The target here is a cysteine-rich CPCC domain-containing protein from Streptomyces, and the sequence we work with may be only one domain of it. The binder is a nanobody, a single antibody domain of 124 residues that usually grips its target with three loops, CDR1, CDR2 and CDR3. Residues are numbered sequentially along each chain shown, not by an antibody scheme.

Target sequence: MENSTETACRICGYDDSDALFDEYGVPQYVICPCCGNESGLGDDSVSQVRELRGLWVATGAPWAEPGMRPDDWDVLRQLTAVPPQWR

Starting nanobody: QVQLQESGGGLVQAGGSLRLSCAASGRTSSIFFIGWFRQAPGKEREFVATVRSSDGSTVYADFVKGRFTLSRDNAKNMVYLQMNSLKPEDTAVYYCGAFVVRLVDGRYLFDEYWGQGTQVTVSS

In silico complex, binder last:
């Protein structure tokens, strides 16, 4: 398994350049302002990630921090940013 | 358990038009989003246009700039991409992608389905 610094949320693809997992794969326990997922909690496998993504989308893809949502935000565009290995 | 088949690709000169078609079959009632993506040689697959099944709202990538129009025929489970004013940089394999959300035994499942792709080549 390759380890590199991950800045894109495994669930929704949100990326503000903060490390979510460092270059050794160590989770940074950062809460995604978009989907609300905390890196290192429940996102260790593709199947777990897909379940969390499914729940998030099914409930309307709400922002955990609504004030950070861009005015022209769209869930379909956001989902295209999910890293390939976590799709 | 969704199958997607693209068609309509080909060779066209810059400024020309093509219409891509995507036929969806299988458990199509569970499709949440469906649309078009493309991948040029040596590049990552990128978003082009998608539509939400529930209300028909559409989203386009910024590079489209009004040149492409996504439409659908729900009775035939077809999604179309009308591409006008084509440029050489539009050259890529175009993929139809469907995104499914299902509730199974109290758990949500998110799945993606892809077609084989259709080649679009725009000559200068």
């Amino acid at each position: 398994m390759e380890n590199s610094t991950e800045t894109a949320c495994r669930i929704c693809g949100y990326d503000d350049s903060d490390a979510l997992f460092d270059e050794y794969g160590v989770p940074q326990y950062v809460i995604c302002p978009c989907c609300g997922n905390e890196s290192g909690l429940g996102d260790d496998s593709v199947s777990q990630v897909r379940e969390l993504r499914g729940l998030w989308v099914a409930t309307g893809a709400p922002w955990a921090e609504p004030g950070m949502r861009p005015d022209d935000w769209d869930v379909l565009r956001q989902l295209t940013a999910v890293p390939p290995q976590w799709r | 358990q969704v199958q997607l088949q693209e068609s309509g690709g080909g060779l066209v000169q810059a400024g020309g038009s093509l219409r891509l078609s995507c036929a969806a079959s299988g458990r199509t009632s569970s499709i949440f989003f469906i649309g078009w993506f493309r991948q040029a040689p040596g590049k990552e697959r990128e978003f082009v246009a998608t539509v939400r099944s529930s209300d028909g709202s559409t989203v386009y990538a910024d590079f489209v700039k009004g040149r492409f129009t996504l439409s659908r025929d729900n009775a035939k489970n077809m999604v179309y991409l009308q591409m006008n004013s084509l440029k050489p940089e539009d050259t890529a394999v175009y993929y139809c992608g469907a995104f499914v959300v299902r509730l199974v035994d109290g758990r949500y499942l998110f799945d993606e389905y892809w077609g084989q792709g259709t080649q679009v080549t725009v000559s200068s």

How does the starting design sit? We cannot say: the model finds no placement on the target that it trusts, so there are no starting contacts to describe. Keep in mind that structures and outcomes alike are computed, by comparing how a structure prediction model rates each interface, and nothing here is measured. In each round, one or two substitutions are made in the best design so far, and the result is compared with that design.

Round 1 is phenylalanine 99 to leucine, in the middle of CDR3. With no trusted pose, we cannot name anything the old phenylalanine touches. The model says this substitution strengthens the interface with the target, and by a large margin, so it is carried forward. There is now a pose to read: Leu99 rests against Val57, Val75, Leu76 and Leu79 of the target, a greasy patch. A likely reason is that the smaller, flexible leucine fits among these aliphatic side chains more easily than a bulky ring.

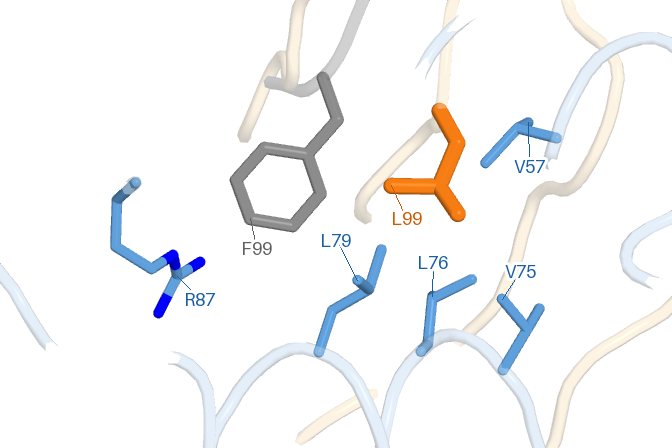
Close-up of phenylalanine 99 to leucine, with the old side chain in gray, the new one in orange and the target's residues, including Val57, Val75, Leu76 and Leu79, in blue. Dashes in these pictures mark polar contacts in a single prediction; the text counts only contacts that most of the models share.

Round 2 is valine 59 to threonine, in CDR2. The valine lies against the target's Asp74, an oily side chain beside a charged one. Upon this substitution, the complex with the target is predicted to form more readily, a plain gain, and threonine 59 is kept. Thr59 still lies against Asp74. Threonine is close to valine in size but carries a hydroxyl, which probably suits an acidic neighbor better. The other contact changes don't explain the gain: the binder's Phe33 loses Leu76, Thr50 loses its packing on Asp74, and Phe110 loses Leu79.

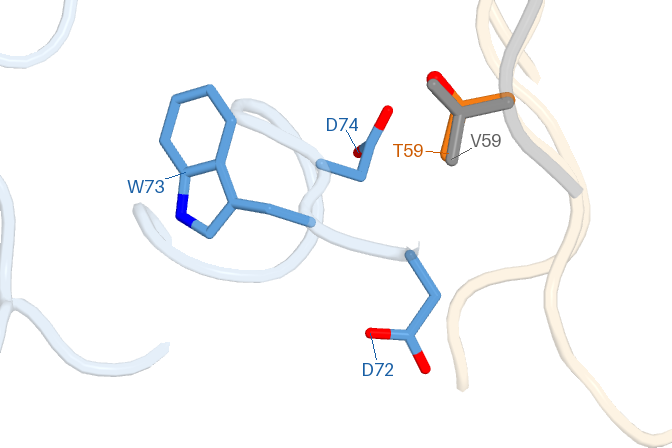
Close-up of valine 59 to threonine, with the target's Asp72, Trp73 and Asp74.

Round 3 is tyrosine 108 to phenylalanine, in CDR3. The tyrosine covers Gly54, Leu55 and Ala58 of the target. Only a hydroxyl is removed; the ring stays. Due to this substitution, the interaction is undermined, the model predicts, and badly: the trusted pose is gone. The best design so far stands. The contacts do not explain so large a loss, since the old pose shows the tyrosine only packing, with no hydrogen bond to the target.

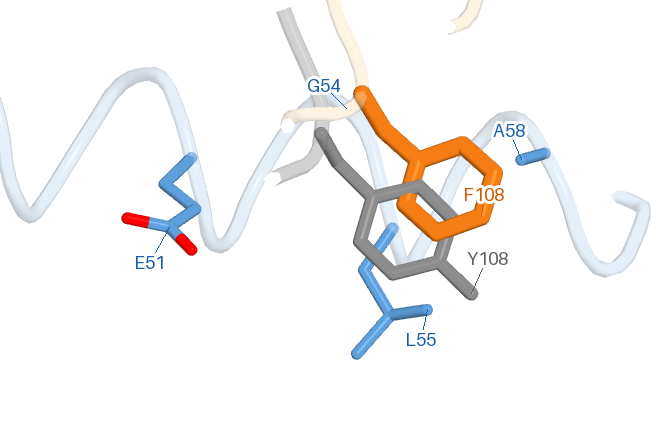
Close-up of tyrosine 108 to phenylalanine, with the target's Glu51, Gly54, Leu55 and Ala58.

Round 4 is glycine 35 to proline, in CDR1. This glycine makes only marginal contact with the target's Leu76. Carrying proline 35, the binder is, in relation to the best design so far, predicted to be greatly impaired in binding, and it is set aside. No reliable contacts remain. Since so little contact was at stake, the cause may lie within the binder: glycine is the most flexible residue and proline the most rigid, so the loop may no longer hold its shape.

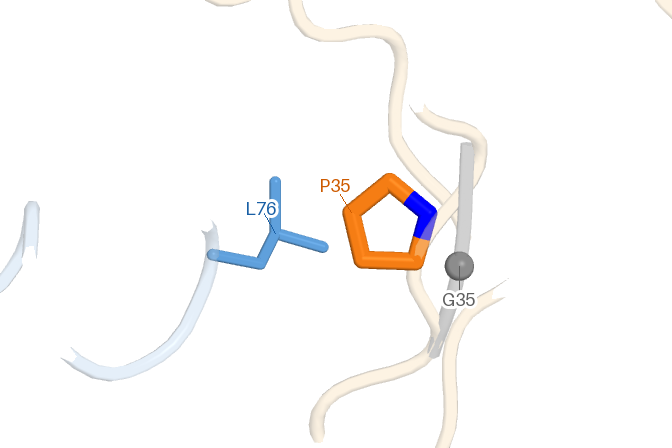
Close-up of glycine 35 to proline, laid onto the earlier design's pose, with the target's Leu76.

Round 5 pairs two neighbors in CDR1: phenylalanine 32 to tyrosine and phenylalanine 33 to serine. Phe32 lies on the target's Ala58, while Phe33 covers Val57, Gly60, Ala61 and Val75. The model says the pair weakens the interface with the target, by a large margin, and the best design so far is unchanged. The pose is lost, so neither new residue has a contact we can trust. Serine is small and polar and would fill little of the space Phe33 holds, which may be the main harm, but the two substitutions were not tested apart.

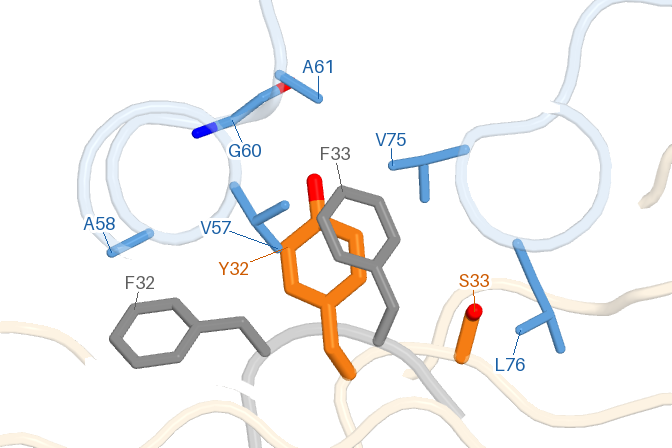
Close-up of phenylalanine 33 to serine and phenylalanine 32 to tyrosine, with the target's Val57, Ala58, Gly60, Ala61, Val75 and Leu76.

Round 6 joins phenylalanine 33 to isoleucine with tyrosine 108 to arginine. The old residues are familiar: Phe33 on Val57, Gly60, Ala61 and Val75, and Tyr108 on Gly54, Leu55 and Ala58. Upon these substitutions, the complex is predicted to form far less readily, and the design is dropped. Again no trusted pose survives. A positive charge set over the uncharged surface of Leu55 and Ala58 is a plausible problem, and isoleucine lacks the ring of Phe33, but the pair cannot be divided.

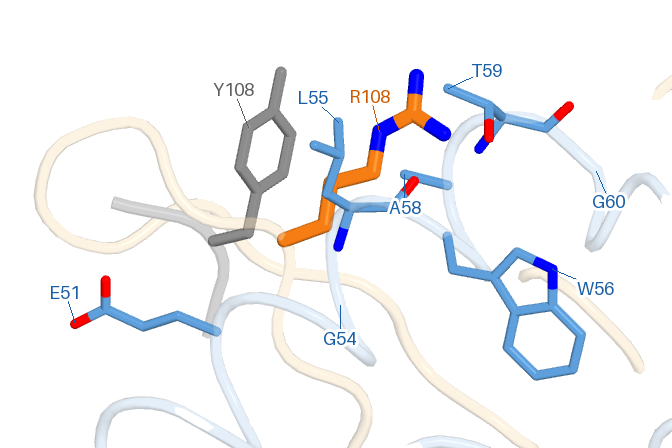
Close-up of tyrosine 108 to arginine, laid onto the earlier design's pose, with target residues including Glu51, Gly54, Leu55 and Ala58.

Round 7 is phenylalanine 110 to glutamine, late in CDR3. The phenylalanine packs on Arg50, Arg53, Gly54 and Val57 of the target, and its backbone makes a hydrogen bond to Arg50. Due to this substitution, the interaction is, by prediction, severely undermined, and phenylalanine stays. This time there is a pose to inspect. The backbone hydrogen bond survives, but Gln110 packs only on Arg53. Elsewhere, the binder's Phe37 trades Thr80 for Arg77, Thr50 loses Leu76, and Thr59 loses Asp74. The polar glutamine probably makes a poor replacement for a ring against Val57, and the hydrogen bond alone does not make up for it.

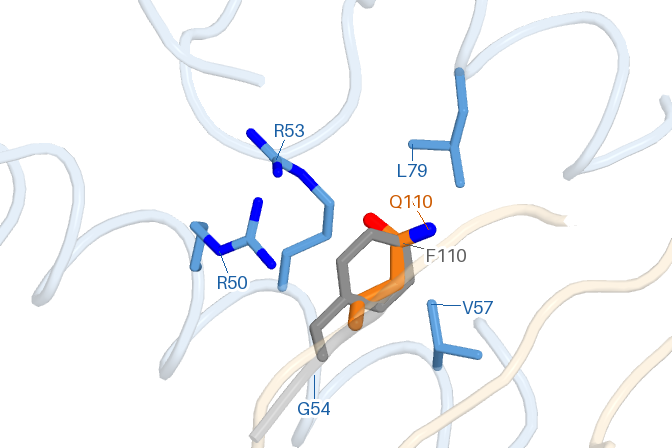
Close-up of phenylalanine 110 to glutamine, with the target's Arg50, Arg53, Gly54, Val57 and Leu79.

Round 8 combines phenylalanine 32 to isoleucine with tyrosine 108 to tryptophan. Phe32 touches Ala58, and Tyr108 touches Gly54, Leu55 and Ala58, so both substitutions meet around Ala58. Carrying them, the binder is, in relation to the best design so far, predicted to be far poorer at binding, and it is not kept. The pose is lost. Tryptophan is aromatic but larger than tyrosine, so crowding is possible, though the change at 32 may be just as responsible.

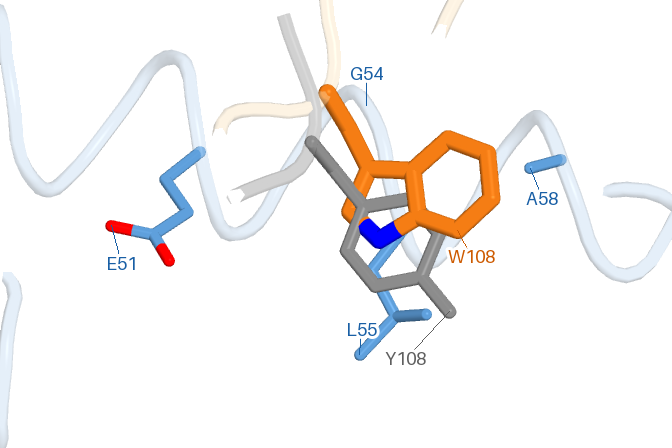
Close-up of tyrosine 108 to tryptophan, with the target's Glu51, Gly54, Leu55 and Ala58.

Round 9 returns to position 110, with phenylalanine to leucine. The old residue packs on Arg50, Arg53, Gly54 and Val57 and has its backbone hydrogen bond to Arg50. The model says the substitution weakens the interface with the target, again by a large margin, so Phe110 remains. Leu110 keeps Arg53 and Val57 but loses Arg50, Gly54 and the hydrogen bond. The binder's Arg52 gains Gly60 and Trp114 gains Leu76, while Phe37 loses Thr80, Thr50 loses Leu76 and Thr59 loses Asp74. Leucine is greasy enough, so what it lacks is probably the breadth of the aromatic ring.

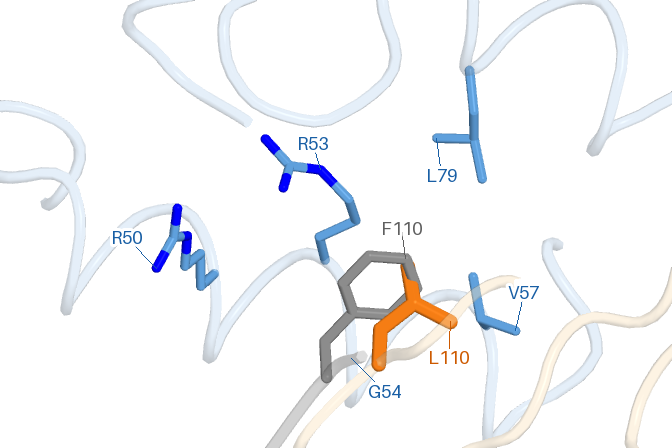
Close-up of phenylalanine 110 to leucine, with the target's Arg50, Arg53, Gly54, Val57 and Leu79.

Round 10 is phenylalanine 110 to glycine, which removes the side chain that covers Arg50, Arg53, Gly54 and Val57. Upon this substitution, the complex is predicted to form far less readily, and the best design so far holds. No trusted pose is left. The simplest inference is that glycine offers nothing to pack with, and it may also loosen the loop.

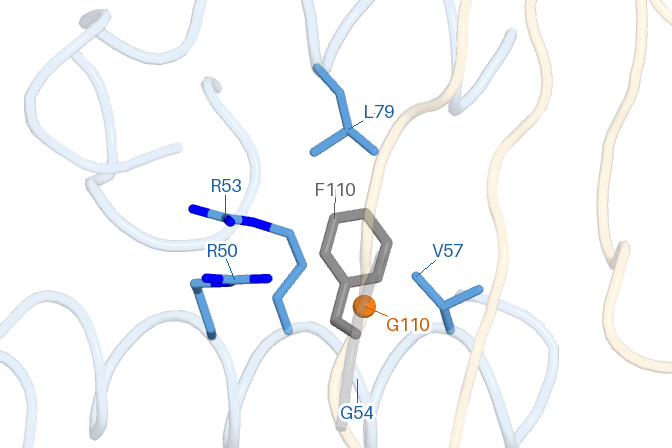
Close-up of phenylalanine 110 to glycine, with the target's Arg50, Arg53, Gly54, Val57 and Leu79.

Round 11 makes two substitutions in CDR3: valine 101 to isoleucine and phenylalanine 110 to aspartate. Val101 packs on Gly54, Val57 and Ala58; Phe110 has the contacts just described. An acid near Arg50 and Arg53 sounds attractive on paper. Due to this pair, however, the interaction is heavily undermined in the model's estimate, and neither substitution is kept. The pose disappears. Aspartate cannot replace the greasy packing on Val57, which may outweigh any attraction to the arginines. Isoleucine 101 was not tried alone, so its share is unknown.

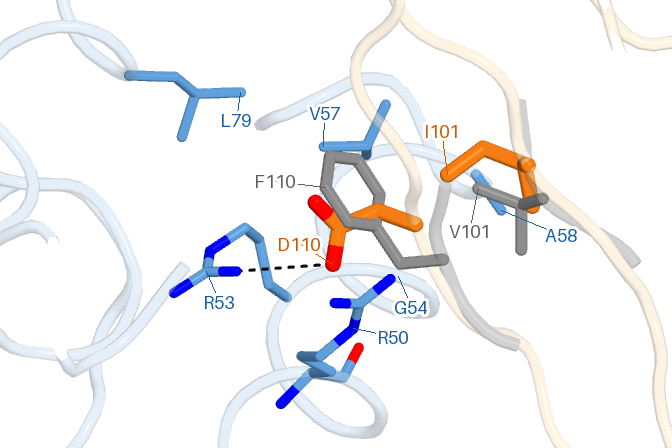
Close-up of phenylalanine 110 to aspartate and valine 101 to isoleucine, with target residues including Arg50, Arg53, Gly54, Val57 and Ala58.

Round 12 joins glycine 97 to leucine with tyrosine 108 to phenylalanine, both in CDR3. Gly97 only grazes the target's Leu76, while Tyr108 lies on Gly54, Leu55 and Ala58. Carrying both, the binder is, in relation to the best design so far, predicted to be improved in binding, a plain gain, and both are carried forward. Leu97 now packs on Leu76, and Phe108 keeps all three of the tyrosine's contacts, though Leu99 gives up Val75. The new greasy contact at Leu76 probably helps. Compare round 3, where phenylalanine 108 alone fared far worse: its effect evidently depends on its company. Leucine 97 has not been tested alone.

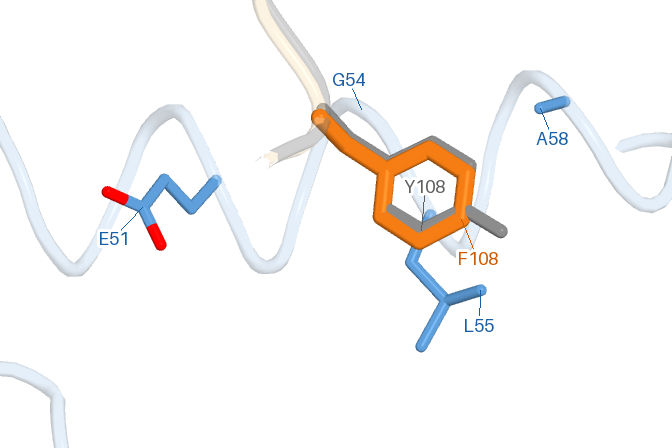
Close-up of tyrosine 108 to phenylalanine, with the target's Glu51, Gly54, Leu55 and Ala58.

Round 13 is leucine 99 to phenylalanine, which restores the starting residue in the new background. Leu99 now packs on Val57, Leu76 and Leu79. The model says this weakens the interface with the target by a large margin, so leucine stays. The pose is lost once more. This agrees with round 1, and the same inference serves: the bulkier ring seems to fit this patch poorly.

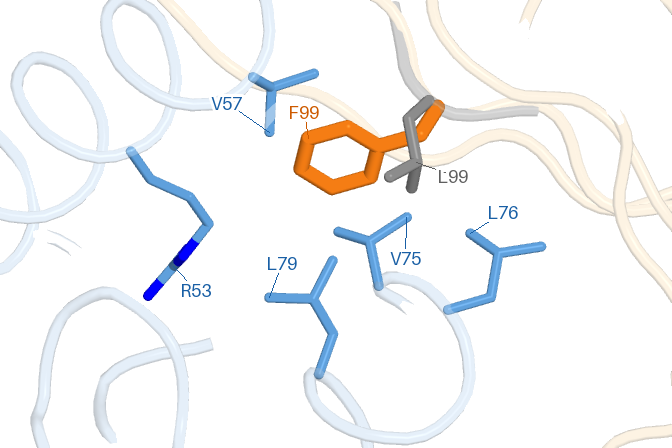
Close-up of leucine 99 to phenylalanine, laid onto the earlier design's pose, with the target's Arg53, Val57, Val75, Leu76 and Leu79.

Round 14 restores two starting residues together: threonine 59 to valine and leucine 99 to phenylalanine. Thr59 lies on Asp74, and Leu99 on Val57, Leu76 and Leu79. Upon these substitutions, the complex is predicted to form far less readily, and both are rejected. No trusted pose remains. Phenylalanine 99 alone already had this effect, so the round tells us little about valine 59.

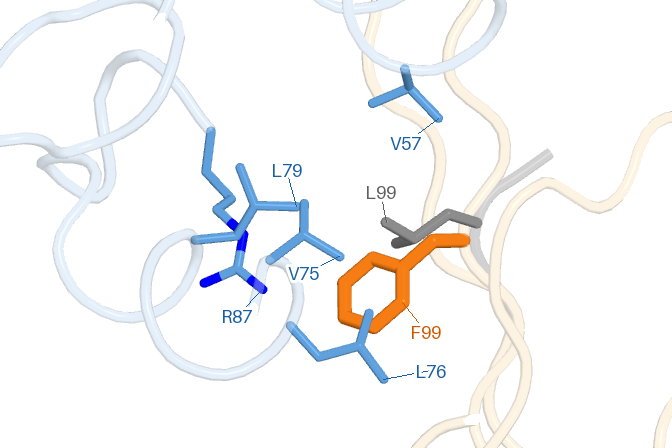
Close-up of leucine 99 to phenylalanine, laid onto the earlier design's pose, with target residues including Val57, Val75, Leu76 and Leu79.

Round 15 is phenylalanine 33 to valine, now with no partner. Phe33 covers Val57, Gly60, Ala61 and Val75. Due to this substitution, the interaction is, the model predicts, strongly undermined, and phenylalanine is retained. The pose is gone. Valine is greasy but much smaller, so it probably leaves part of this surface uncovered.

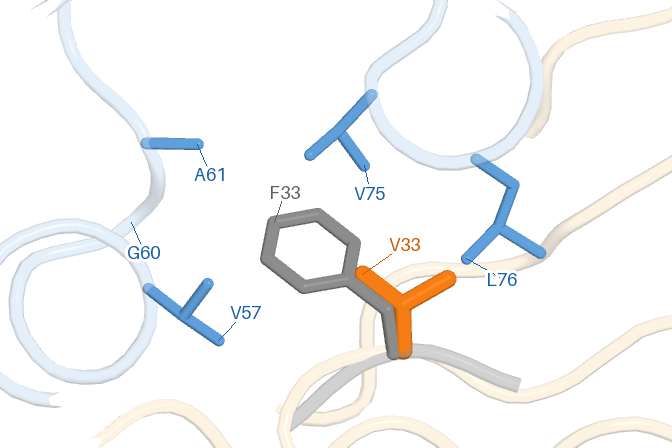
Close-up of phenylalanine 33 to valine, laid onto the earlier design's pose, with the target's Val57, Gly60, Ala61, Val75 and Leu76.

Round 16 is phenylalanine 110 to isoleucine. The phenylalanine still packs on Arg50, Arg53, Gly54 and Val57, with its backbone hydrogen bond to Arg50. Carrying isoleucine, the binder is, in relation to the best design so far, predicted to be impaired in binding, a plain loss, and it is not adopted. Ile110 keeps Arg53 and Val57 but loses Arg50, Gly54 and the hydrogen bond, as leucine did. Nearby, Asp111 loses its salt bridge with Arg50, Val101 loses Gly54 and Phe47 loses Leu76. Phe33 gains Leu76, Thr50 gains packing on Asp74, and Leu109 gains Glu51. A greasy side chain without the ring again appears to cover too little.

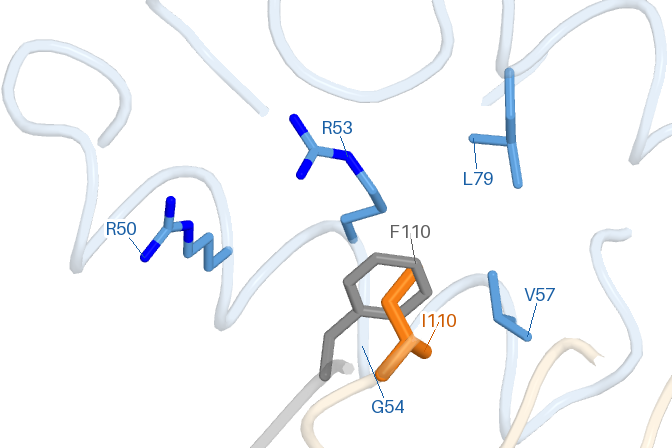
Close-up of phenylalanine 110 to isoleucine, with the target's Arg50, Arg53, Gly54, Val57 and Leu79.

The overall best is therefore the design from round 12. It differs from the start by leucine 97, leucine 99, phenylalanine 108 and threonine 59, and it is predicted to be far better than the start, with a pose the model trusts.

Best design: QVQLQESGGGLVQAGGSLRLSCAASGRTSSIFFIGWFRQAPGKEREFVATVRSSDGSTTYADFVKGRFTLSRDNAKNMVYLQMNSLKPEDTAVYYCLALVVRLVDGRFLFDEYWGQGTQVTVSS

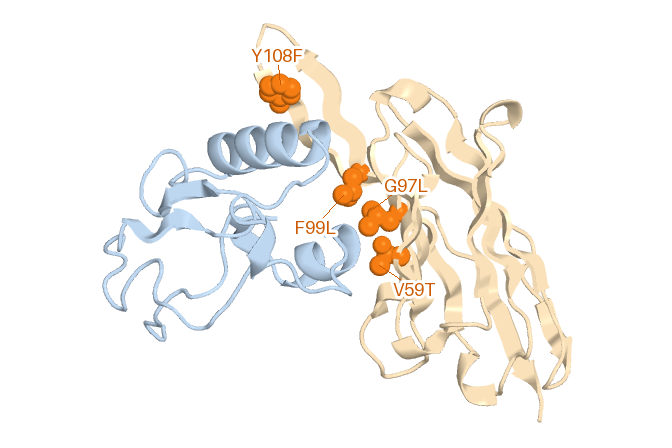
The whole complex, with the target in pale blue, the binder in pale orange and the side chains that differ from the start as orange spheres.

What does this target want from a binder? The predictions favor a greasy center with a charged rim. At the center lie the target's Leu55, Val57, Ala58, Val75, Leu76 and Leu79. Position 99 wants leucine; phenylalanine fares far worse there, alone or paired. Position 33 wants phenylalanine: valine alone fails, and serine and isoleucine fail in pairs. Position 110 also wants phenylalanine, since glutamine, leucine, glycine and isoleucine each lose ground alone, as does aspartate in a pair.

Some lessons need more caution. Phenylalanine 108 is favored together with leucine 97, but not by itself in the earlier background, and arginine and tryptophan at 108 were tried only in pairs. Phe32 and Val101 pack well where they are, but their replacements were never isolated. Threonine at 59, beside Asp74, is modestly supported.

Around the rim, the model pairs the binder's Arg107 with Glu51, Asp111 with Arg50, and Glu112 with Arg87, while Thr50 makes a hydrogen bond to Asp74. These pairings are sensible to keep, though no round changed them directly. The binder's Asp62 sits near the target's Asp72, like charge near like, and is an untested place to look for improvement.

What to avoid, then, is small or polar side chains where Phe33 and Phe110 cover the surface, a bulky ring at 99, and proline at 35. Above all, avoid assuming that a substitution carries its effect from one background to another: position 108 shows that it may not.